# An antibody Fv against a DUF503 protein

Our target is a DUF503 domain-containing protein from a Thermotogota bacterium.

Target sequence: MWGVSMALGYGTLQLRLFGISSLKEKRSITKSLLNDIRKRFNVSVIESGSNDSKLILEISYAIVARTRAEVDSISDSLVRFIEDFKGYQIVSERRESW

Starting Fv, numbered sequentially along each chain: VH: QVQLQQSGADLVRPGASVKLSCTASGFSPGDNVSHWVKQRPEQGLEWIGRINLLTGKTKYAPKFQDKATLTADTSSNTAYLQLSSLTSEDTAVYYCGRLHEIPSWGQGTTLTVSS VL: DIVMTQSQKLMSTSVGDRVSITCKASQIVYPSLAWYQQKPGQSPKPLIYLASDRHTGVPDRFTGSGSGTDFTLTINNVQSDDLADYFCLQEFSRPLTFGAGTKLELK

Folding the sequences together gives this model.
């Protein structure tokens, strides 16, 4: 048996939405965002709460990488992607890695 | 699909300020970030910065931090690029754009700074 | 700042040829790499995002590839309408930075 160094991480983001008039519109935006994240990052990602809110979108993601530093780098890149290209306001972020 | 219409060409004197506009029509849900790019023939394309159209939050490339000011008017779906203390180095074509899976670029605004 | 290098400023080709335009980043940017086409007097036209995904309406003879720091735009069966400048753009970190461009012209 050989040892393989790896790290795991997960995070949860709460995103403040603006100008959402219906839950149908929210579901469309959510589907698009999750798809964009999956295309850009090697993560597993879901909507993880606040499903009945037009004001808050909660997403959670999981990462596997070779090092904890890589996990943190992927998490930082995901946050930066949201800030620079999607324009959501991040009102809460929680992450852990090990 | 978002369509972006930029303000017309402008001729200004050195030392002045100018405010270029970019008005969006058509909408892409969740796409609220307007980017600005400067183009000169010998220096190519340079990213100036971006603004969140809903929150007004901005980020600038370091070389433009003291030159450019980005603002937005959500009621008119318009983003603005203000350039201050104009010099001949500011003569360029300026583009606004959305940079995401389905990017959209305005037609460009030609700015000429001439005495 | 991440430097994007397109080592060939000018490439000569013939209609029907296959050409490859390269772009190298000074650090890892994959997959946040885009390709644009620009003709004189026009705004940049998006071709490729995420290193390899074609934008809607872009012919499938345009193919993006690469990983890490090294990226290639390949044009198969070059058409006269493909004669233009081609730029790469990294969207990985601020400031966003462009390659200096590669001009594709007829022999």
């Amino acid at each position: 048996m050989w040892g393989v160094s790896m790290a795991l991480g997960y995070g949860t983001l709460q995103l403040r939405l603006f100008g959402i008039s219906s839950l149908k519109e929210k579901r469309s935006i959510t589907k698009s965002l999750l798809n964009d994240i999956r295309k850009r990052f090697n993560v597993s990602v879901i909507e993880s709460g606040s499903n009945d809110s037009k004001l808050i979108l909660e997403i959670s993601y999981a990462i596997v990488a070779r090092t904890r530093a890589e996990v943190d780098s992927i998490s930082d890149s995901l946050v930066r992607f949201i800030e620079d290209f999607k324009g959501y306001q991040i009102v809460s972020e929680r992450r852990e890695s090990w | 699909q978002v369509q972006l219409q930029q303000s017309g060409a402008d001729l200004v004197r050195p030392g002045a300020s100018v405010k270029l506009s970019c008005t969006a029509s058509g909408f892409s849900p969740g796409d609220n970030v307007s980017h600005w790019v400067k183009q000169r023939p010998e220096q190519g394309l340079e990213w100036i910065g971006r603004i969140n159209l809903l929150t007004g939050k901005t980020k600038y490339a370091p070389k433009f931090q003291d030159k450019a000011t980005l603002t937005a008017d959500t009621s008119s779906n318009t983003a603005y690029l203000q350039l201050s203390s104009l010099t001949s180095e500011d003569t360029a074509v300026y583009y606004c754009g959305r940079l995401h899976e389905i990017p959209s670029w305005g037609q460009g605004t030609t700015l000429t700074v001439s005495s | 700042d991440i430097v994007m290098t397109q080592s060939q400023k000018l490439m000569s080709t013939s209609v029907g040829d296959r050409v490859s335009i390269t772009c190298k980043a000074s650090q890892i940017v994959y997959p946040s790499l885009a390709w644009y086409q620009q003709k004189p007097g026009q705004s940049p036209k998006p071709l490729i995002y995420l290193a390899s995904d074609r934008h809607t309406g872009v012919p499938d003879r345009f193919t993006g590839s690469g990983s890490g720091t090294d990226f290639t735009l390949t044009i198969n069966n070059v058409q006269s309408d493909d004669l233009a400048d081609y730029f790469c753009l990294q969207e990985f970190s601020r400031p966003l930075t462009f390659g200096a461009g590669t001009k594709l012209e007829l022999k």

All structures and binding effects here are predictions, and they may be mistaken.

## 1. VL F92W

Against the starting design, our first template, VL F92W is predicted to make a better binder. In CDR-L3, Phe92 offers just a backbone hydrogen bond to the target's Arg80. Tryptophan keeps it, adds one to Ser77, and lies against Phe41, Ile74 and Ser77. The larger ring probably covers a partly hydrophobic patch that phenylalanine leaves open. This becomes the template.

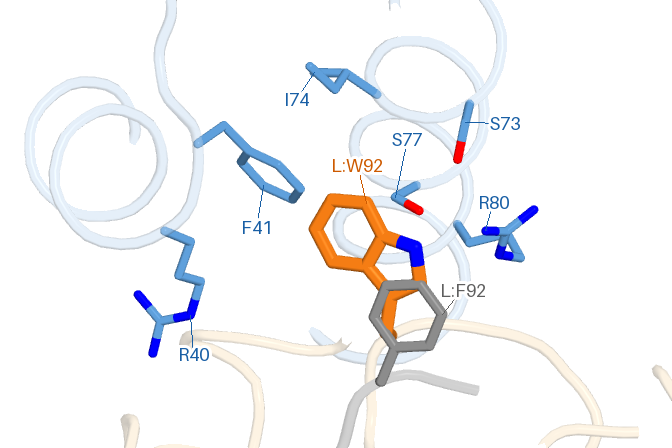
VL F92W near target Phe41, Ile74, Ser77 and Arg80, with the old side chain gray, the new one orange and the target blue. Here and below, any dashes link polar atoms that lie close in one sampled model; the text goes by what most predictions agree on, which may be fewer bonds.

## 2. VH N52K and VL D53W

Next we compare VH N52K plus VL D53W with the template, and predicted binding is far worse. VH Asn52, in CDR-H2, normally hydrogen-bonds to the backbone of target Gly87, while VL Asp53 grazes target Lys39. The mutant has no reliable pose, so we cannot say which larger side chain is responsible.

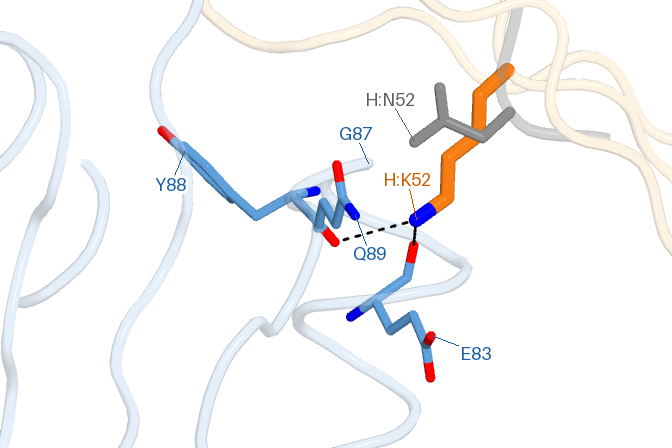
VH N52K beside target Gly87, Tyr88 and Gln89.

## 3. VH L99R

With VH L99R, predicted affinity falls sharply. Leu99 in CDR-H3 rests against the target's Phe85. Arginine still reaches that ring, but brings a positive charge close to target Arg40. Repulsion is the likely cost, and we keep leucine.

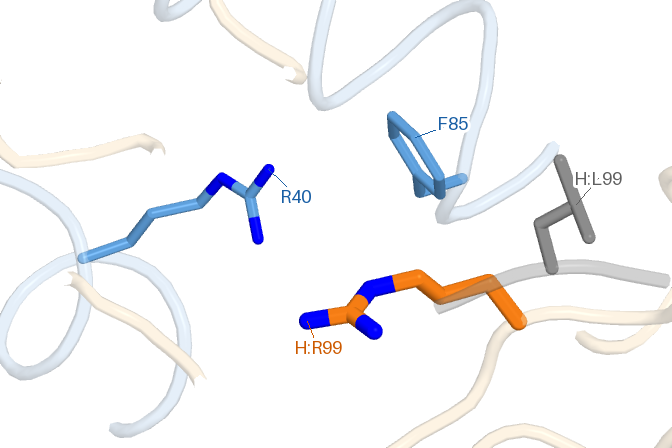
VH L99R with target Arg40 and Phe85.

## 4. VL R94Y

The predicted outcome of VL R94Y is a large loss of binding. Arg94, in CDR-L3, lies along target Arg80 and forms salt bridges with Glu83 and Asp84. Tyrosine instead touches Phe85 and hydrogen-bonds to its backbone. The pose shifts, and VH Val33 and His35 let go of target Asp84. This acidic patch seems to need its positive partner.

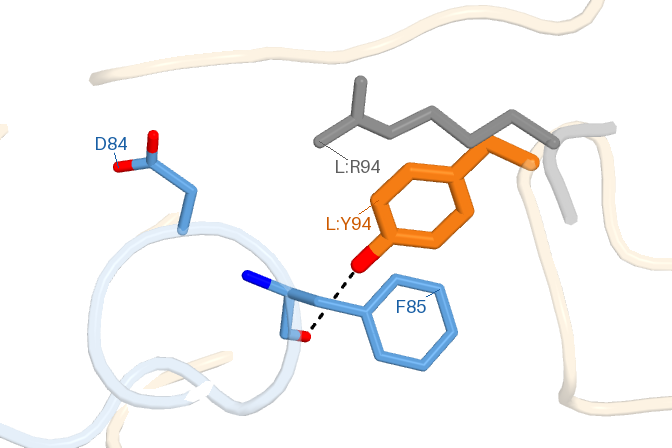
VL R94Y near target Asp84 and Phe85, with the old binder laid onto the new pose.

## 5. VL E91V

VL E91V is expected to leave us with a much poorer binder. Like glutamate, valine at this CDR-L3 position contacts target Phe85, and its backbone gains a hydrogen bond to Arg40. But look across to the other chain: VH His35, Asn52 and Leu99 all lose target contacts. Perhaps glutamate helps seat both chains in a way that a short, branched residue cannot.

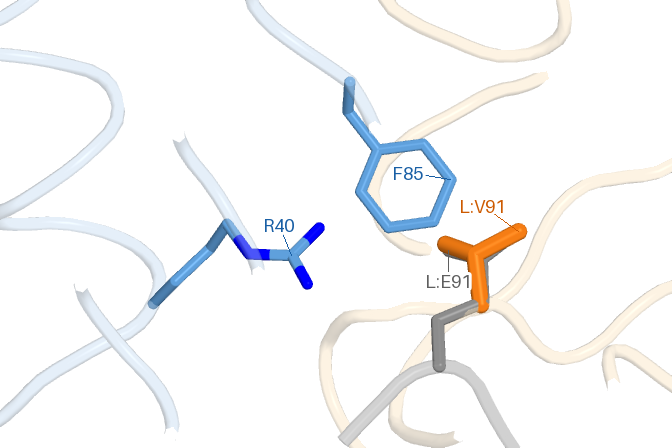
VL E91V with target Arg40 and Phe85.

## 6. VH H100E

Set beside the template, the VH H100E mutant is predicted to bind better. His100 in CDR-H3 hydrogen-bonds to target Arg40 and nestles against Arg40, Phe81 and Phe85. Glutamate preserves the packing and turns the hydrogen bond into a salt bridge, which plausibly explains the gain. Our template now carries VL Trp92 and VH Glu100.

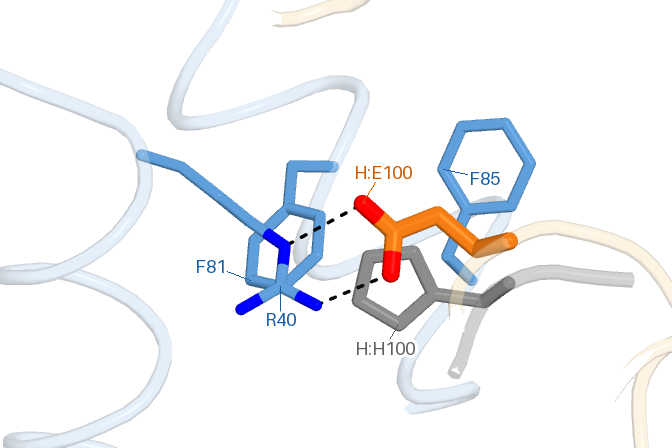
VH H100E among target Arg40, Phe81 and Phe85.

## 7. VL L50D and E91I

When we combine VL L50D and E91I, modelled affinity drops steeply. In the template, Leu50 of CDR-L2 leans on target Arg40, and Glu91 on target Phe85. An aspartate near arginine might sound attractive, but no dependable pose emerges, and we cannot separate the two changes.

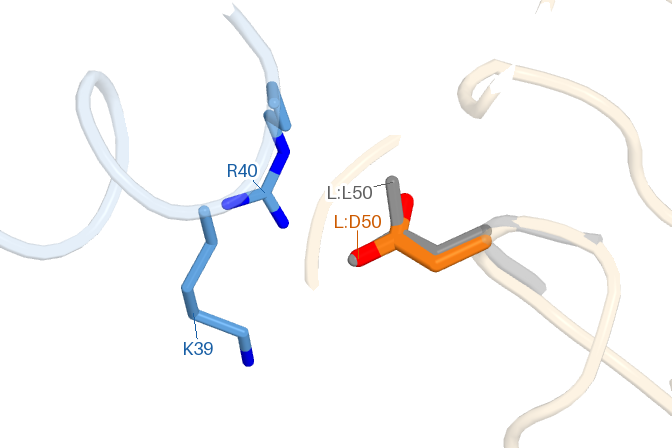
VL L50D near target Lys39 and Arg40, with the mutant laid onto the template's pose.

## 8. VL Y49D

For VL Y49D, the prediction is a major loss of binding. This framework tyrosine only brushes target Lys39. Aspartate makes a salt bridge to target Arg40, but VH Glu100 loses both its bridge and its packing there. The two acids may be competing for the same arginine, so a new salt bridge need not be a net gain.

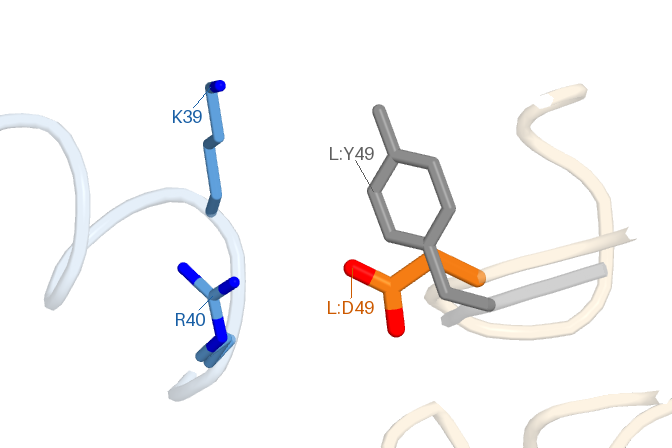
VL Y49D with target Lys39 and Arg40.

## 9. VL L50S

VL L50S is predicted to give a far poorer binder than the template. Serine hardly reaches target Arg40, where leucine packs. VL Glu91 picks up a salt bridge to that arginine, while VH Glu100 loses contact with it and with target Phe81. Leucine's bulk may help hold Arg40 in a useful position.

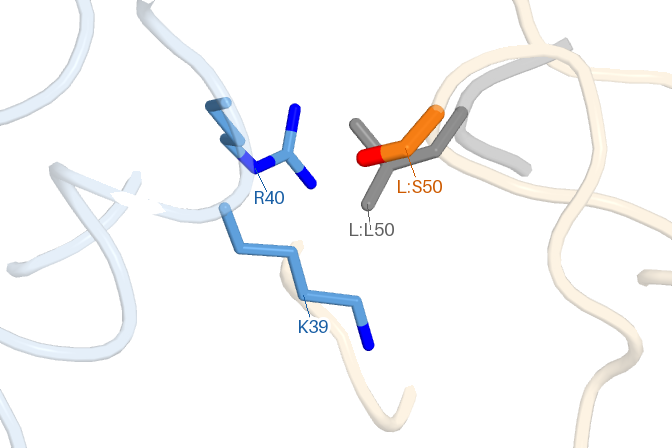
VL L50S with target Lys39 and Arg40.

## 10. VH G30Y and VL E91N

Now take VH G30Y with VL E91N, whose computed binding is much worse. In CDR-H1, glycine skims target Lys86, whereas tyrosine reaches Ile29, Tyr88 and the backbone of Phe18. VL Asn91 stays on target Phe85 and adds a backbone hydrogen bond to Arg80. Yet VH Asn52, Leu99 and Glu100 lose contacts. This partly echoes VL E91V, though either change could contribute.

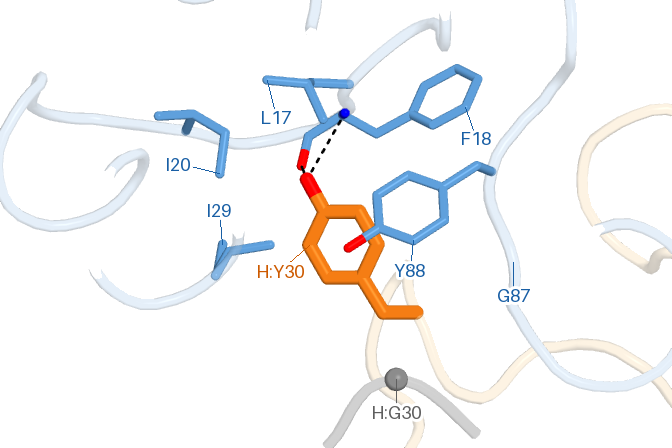
VH G30Y among target Phe18, Ile29 and Tyr88.

## 11. VH G30P and VL L50G

With VH G30P and VL L50G together, predicted affinity declines heavily. Proline, like the glycine it replaces, only skims the target around Lys86. VL Gly50 has no side chain to lay against target Arg40, and VL Tyr49 takes up contact there. Losing leucine could be enough to explain the result, but proline's share is unknown.

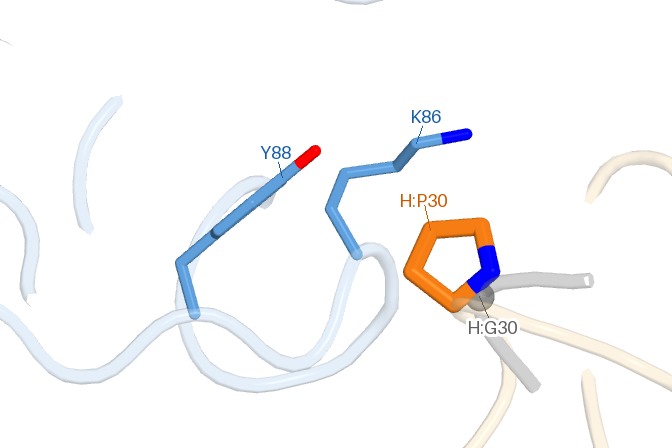
VH G30P near target Lys86 and Tyr88.

## 12. VH N32H and VL L50A

The expected result of VH N32H with VL L50A is a large loss of binding. In CDR-H1, histidine makes less contact with target Gly87 than asparagine does. VL Ala50 touches target Lys39 instead of Arg40, and VH Glu100 parts from Arg40 and Phe81. That resembles VL L50S, although this pair does not isolate the cause.

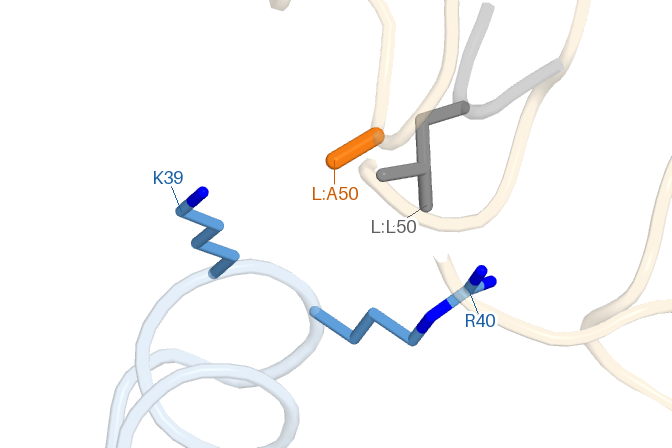
VL L50A with target Lys39 and Arg40.

## 13. VL Y49H and E91H

Together, VL Y49H and E91H are predicted to make a much weaker binder. Histidines replace the tyrosine near target Lys39 and the glutamate on target Phe85. The mutant finds no trustworthy pose, so contacts cannot tell us why.

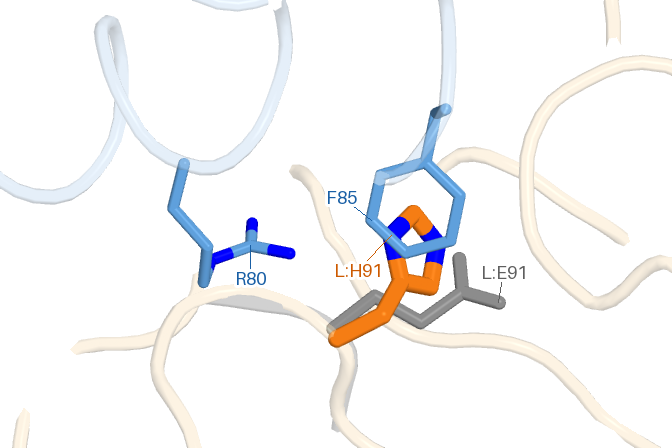
VL E91H near target Arg80 and Phe85, with the mutant laid onto the template's pose.

## 14. VL W92H

Compared with the template, VL W92H is predicted to bind worse. Histidine hydrogen-bonds to target Ser73 and touches Asp76, but gives up tryptophan's packing on Phe41, Ile74 and Ser77. VH Glu100 also loses target Arg40. A smaller, more polar ring appears to be a poor exchange for that hydrophobic coverage.

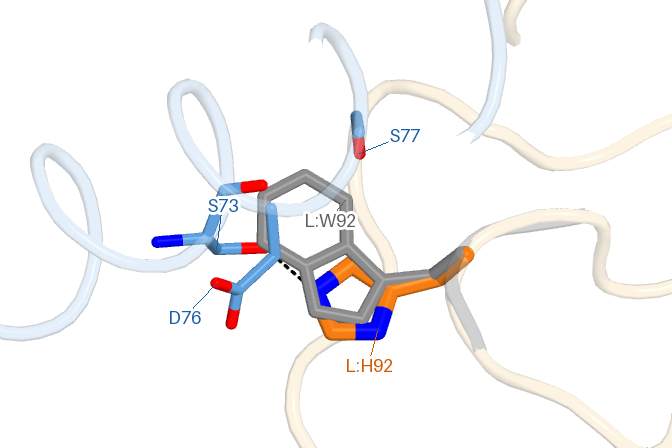
VL W92H near target Ser73, Asp76 and Ser77, with the old binder laid onto the new pose.

## 15. VH N32Q and VL W92L

On making VH N32Q and VL W92L, we see predicted affinity plunge. Glutamine loses asparagine's contact with target Gly87. Leucine retains only the backbone hydrogen bond to target Arg80, and VH Glu100 again loses Arg40. This fits a need for a large ring at VL 92, though both changes may matter.

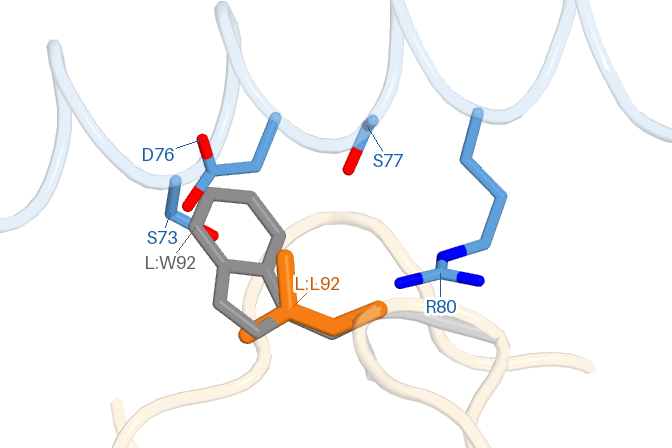
VL W92L near target Ser73, Ser77 and Arg80, with the old binder laid onto the new pose.

## 16. VH N32T

VH N32T brings no real change in predicted binding. Threonine has only a glancing contact with target Gly87, suggesting that asparagine's closer packing contributes little. The template stays as it is.

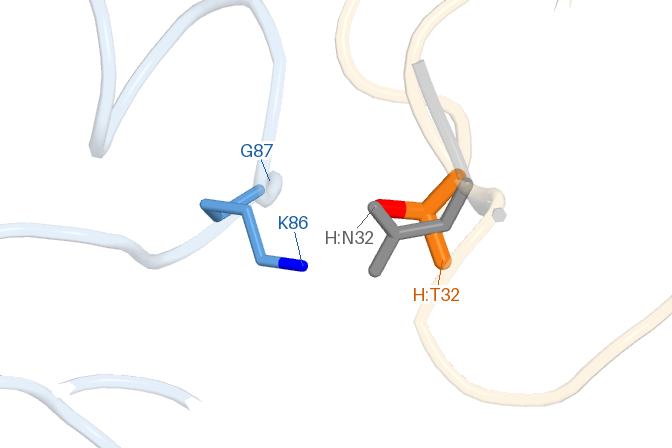
VH N32T beside target Lys86 and Gly87.

## 17. VH G30N and VL P31S

VH G30N with VL P31S is predicted to improve on the template. VH Asn30 lightly touches target Phe85, Lys86 and Tyr88, while VL Ser31 gives up proline's contact with Arg40. Next door, VL Tyr30 now packs against target Glu70 and Ile74 and hydrogen-bonds to Glu70, although VH Glu101 loses its salt bridge to Lys39. Removing proline may let CDR-L1 settle differently, but neither change is tested alone. We keep both.

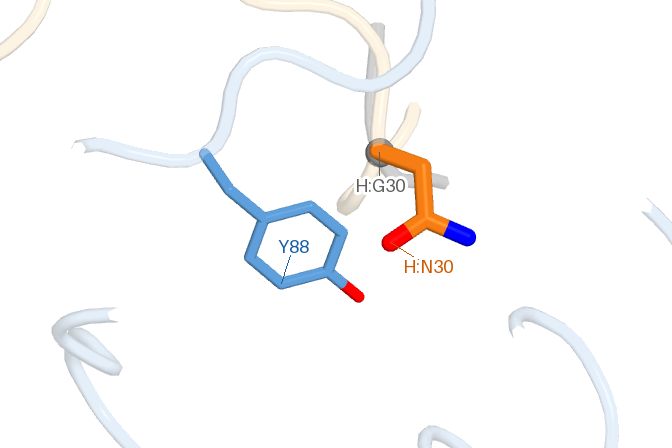
VH G30N near target Tyr88.

## What this target wants

The best design carries VH G30N and H100E with VL P31S and F92W. It is predicted to bind far better than the starting Fv, with a confidently modelled interface.

Final sequence: VH: QVQLQQSGADLVRPGASVKLSCTASGFSPNDNVSHWVKQRPEQGLEWIGRINLLTGKTKYAPKFQDKATLTADTSSNTAYLQLSSLTSEDTAVYYCGRLEEIPSWGQGTTLTVSS VL: DIVMTQSQKLMSTSVGDRVSITCKASQIVYSSLAWYQQKPGQSPKPLIYLASDRHTGVPDRFTGSGSGTDFTLTINNVQSDDLADYFCLQEWSRPLTFGAGTKLELK

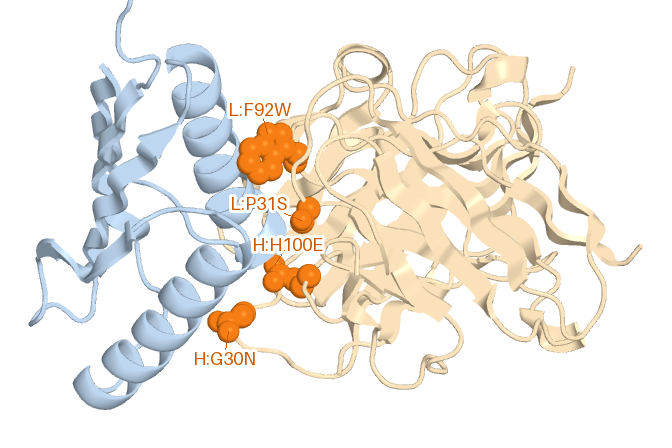
The final complex, with the target pale blue, the binder pale orange and the changed side chains as orange spheres.

The predictions favor a large aromatic residue at VL 92, tryptophan being the best tried, over the target's Phe41, Ile74 and Ser77. Beside it, VL Tyr30 reaches target Glu70 and Ile74. The target's Glu83 and Asp84 favor positive partners: VL Arg94 pairs with both, and VH Arg50 with Asp84.

Around target Phe85, the models favor keeping VH Leu99 and VL Glu91, with glutamate at VH 100. That glutamate bridges to Arg40 when introduced, but in the final model it contacts Phe85 and the Lys86 backbone, so the bridge itself may not be essential. Target Lys39 and Arg40 suit the hydrophobic bulk of VL Leu50.

The predictions argue against arginine at VH 99, aspartate at VL 49, smaller residues at VL 50 or 92, and losing the charge at VL 94. Several mutants gain a local contact and still fare worse, so we should judge each change by what happens across the whole interface.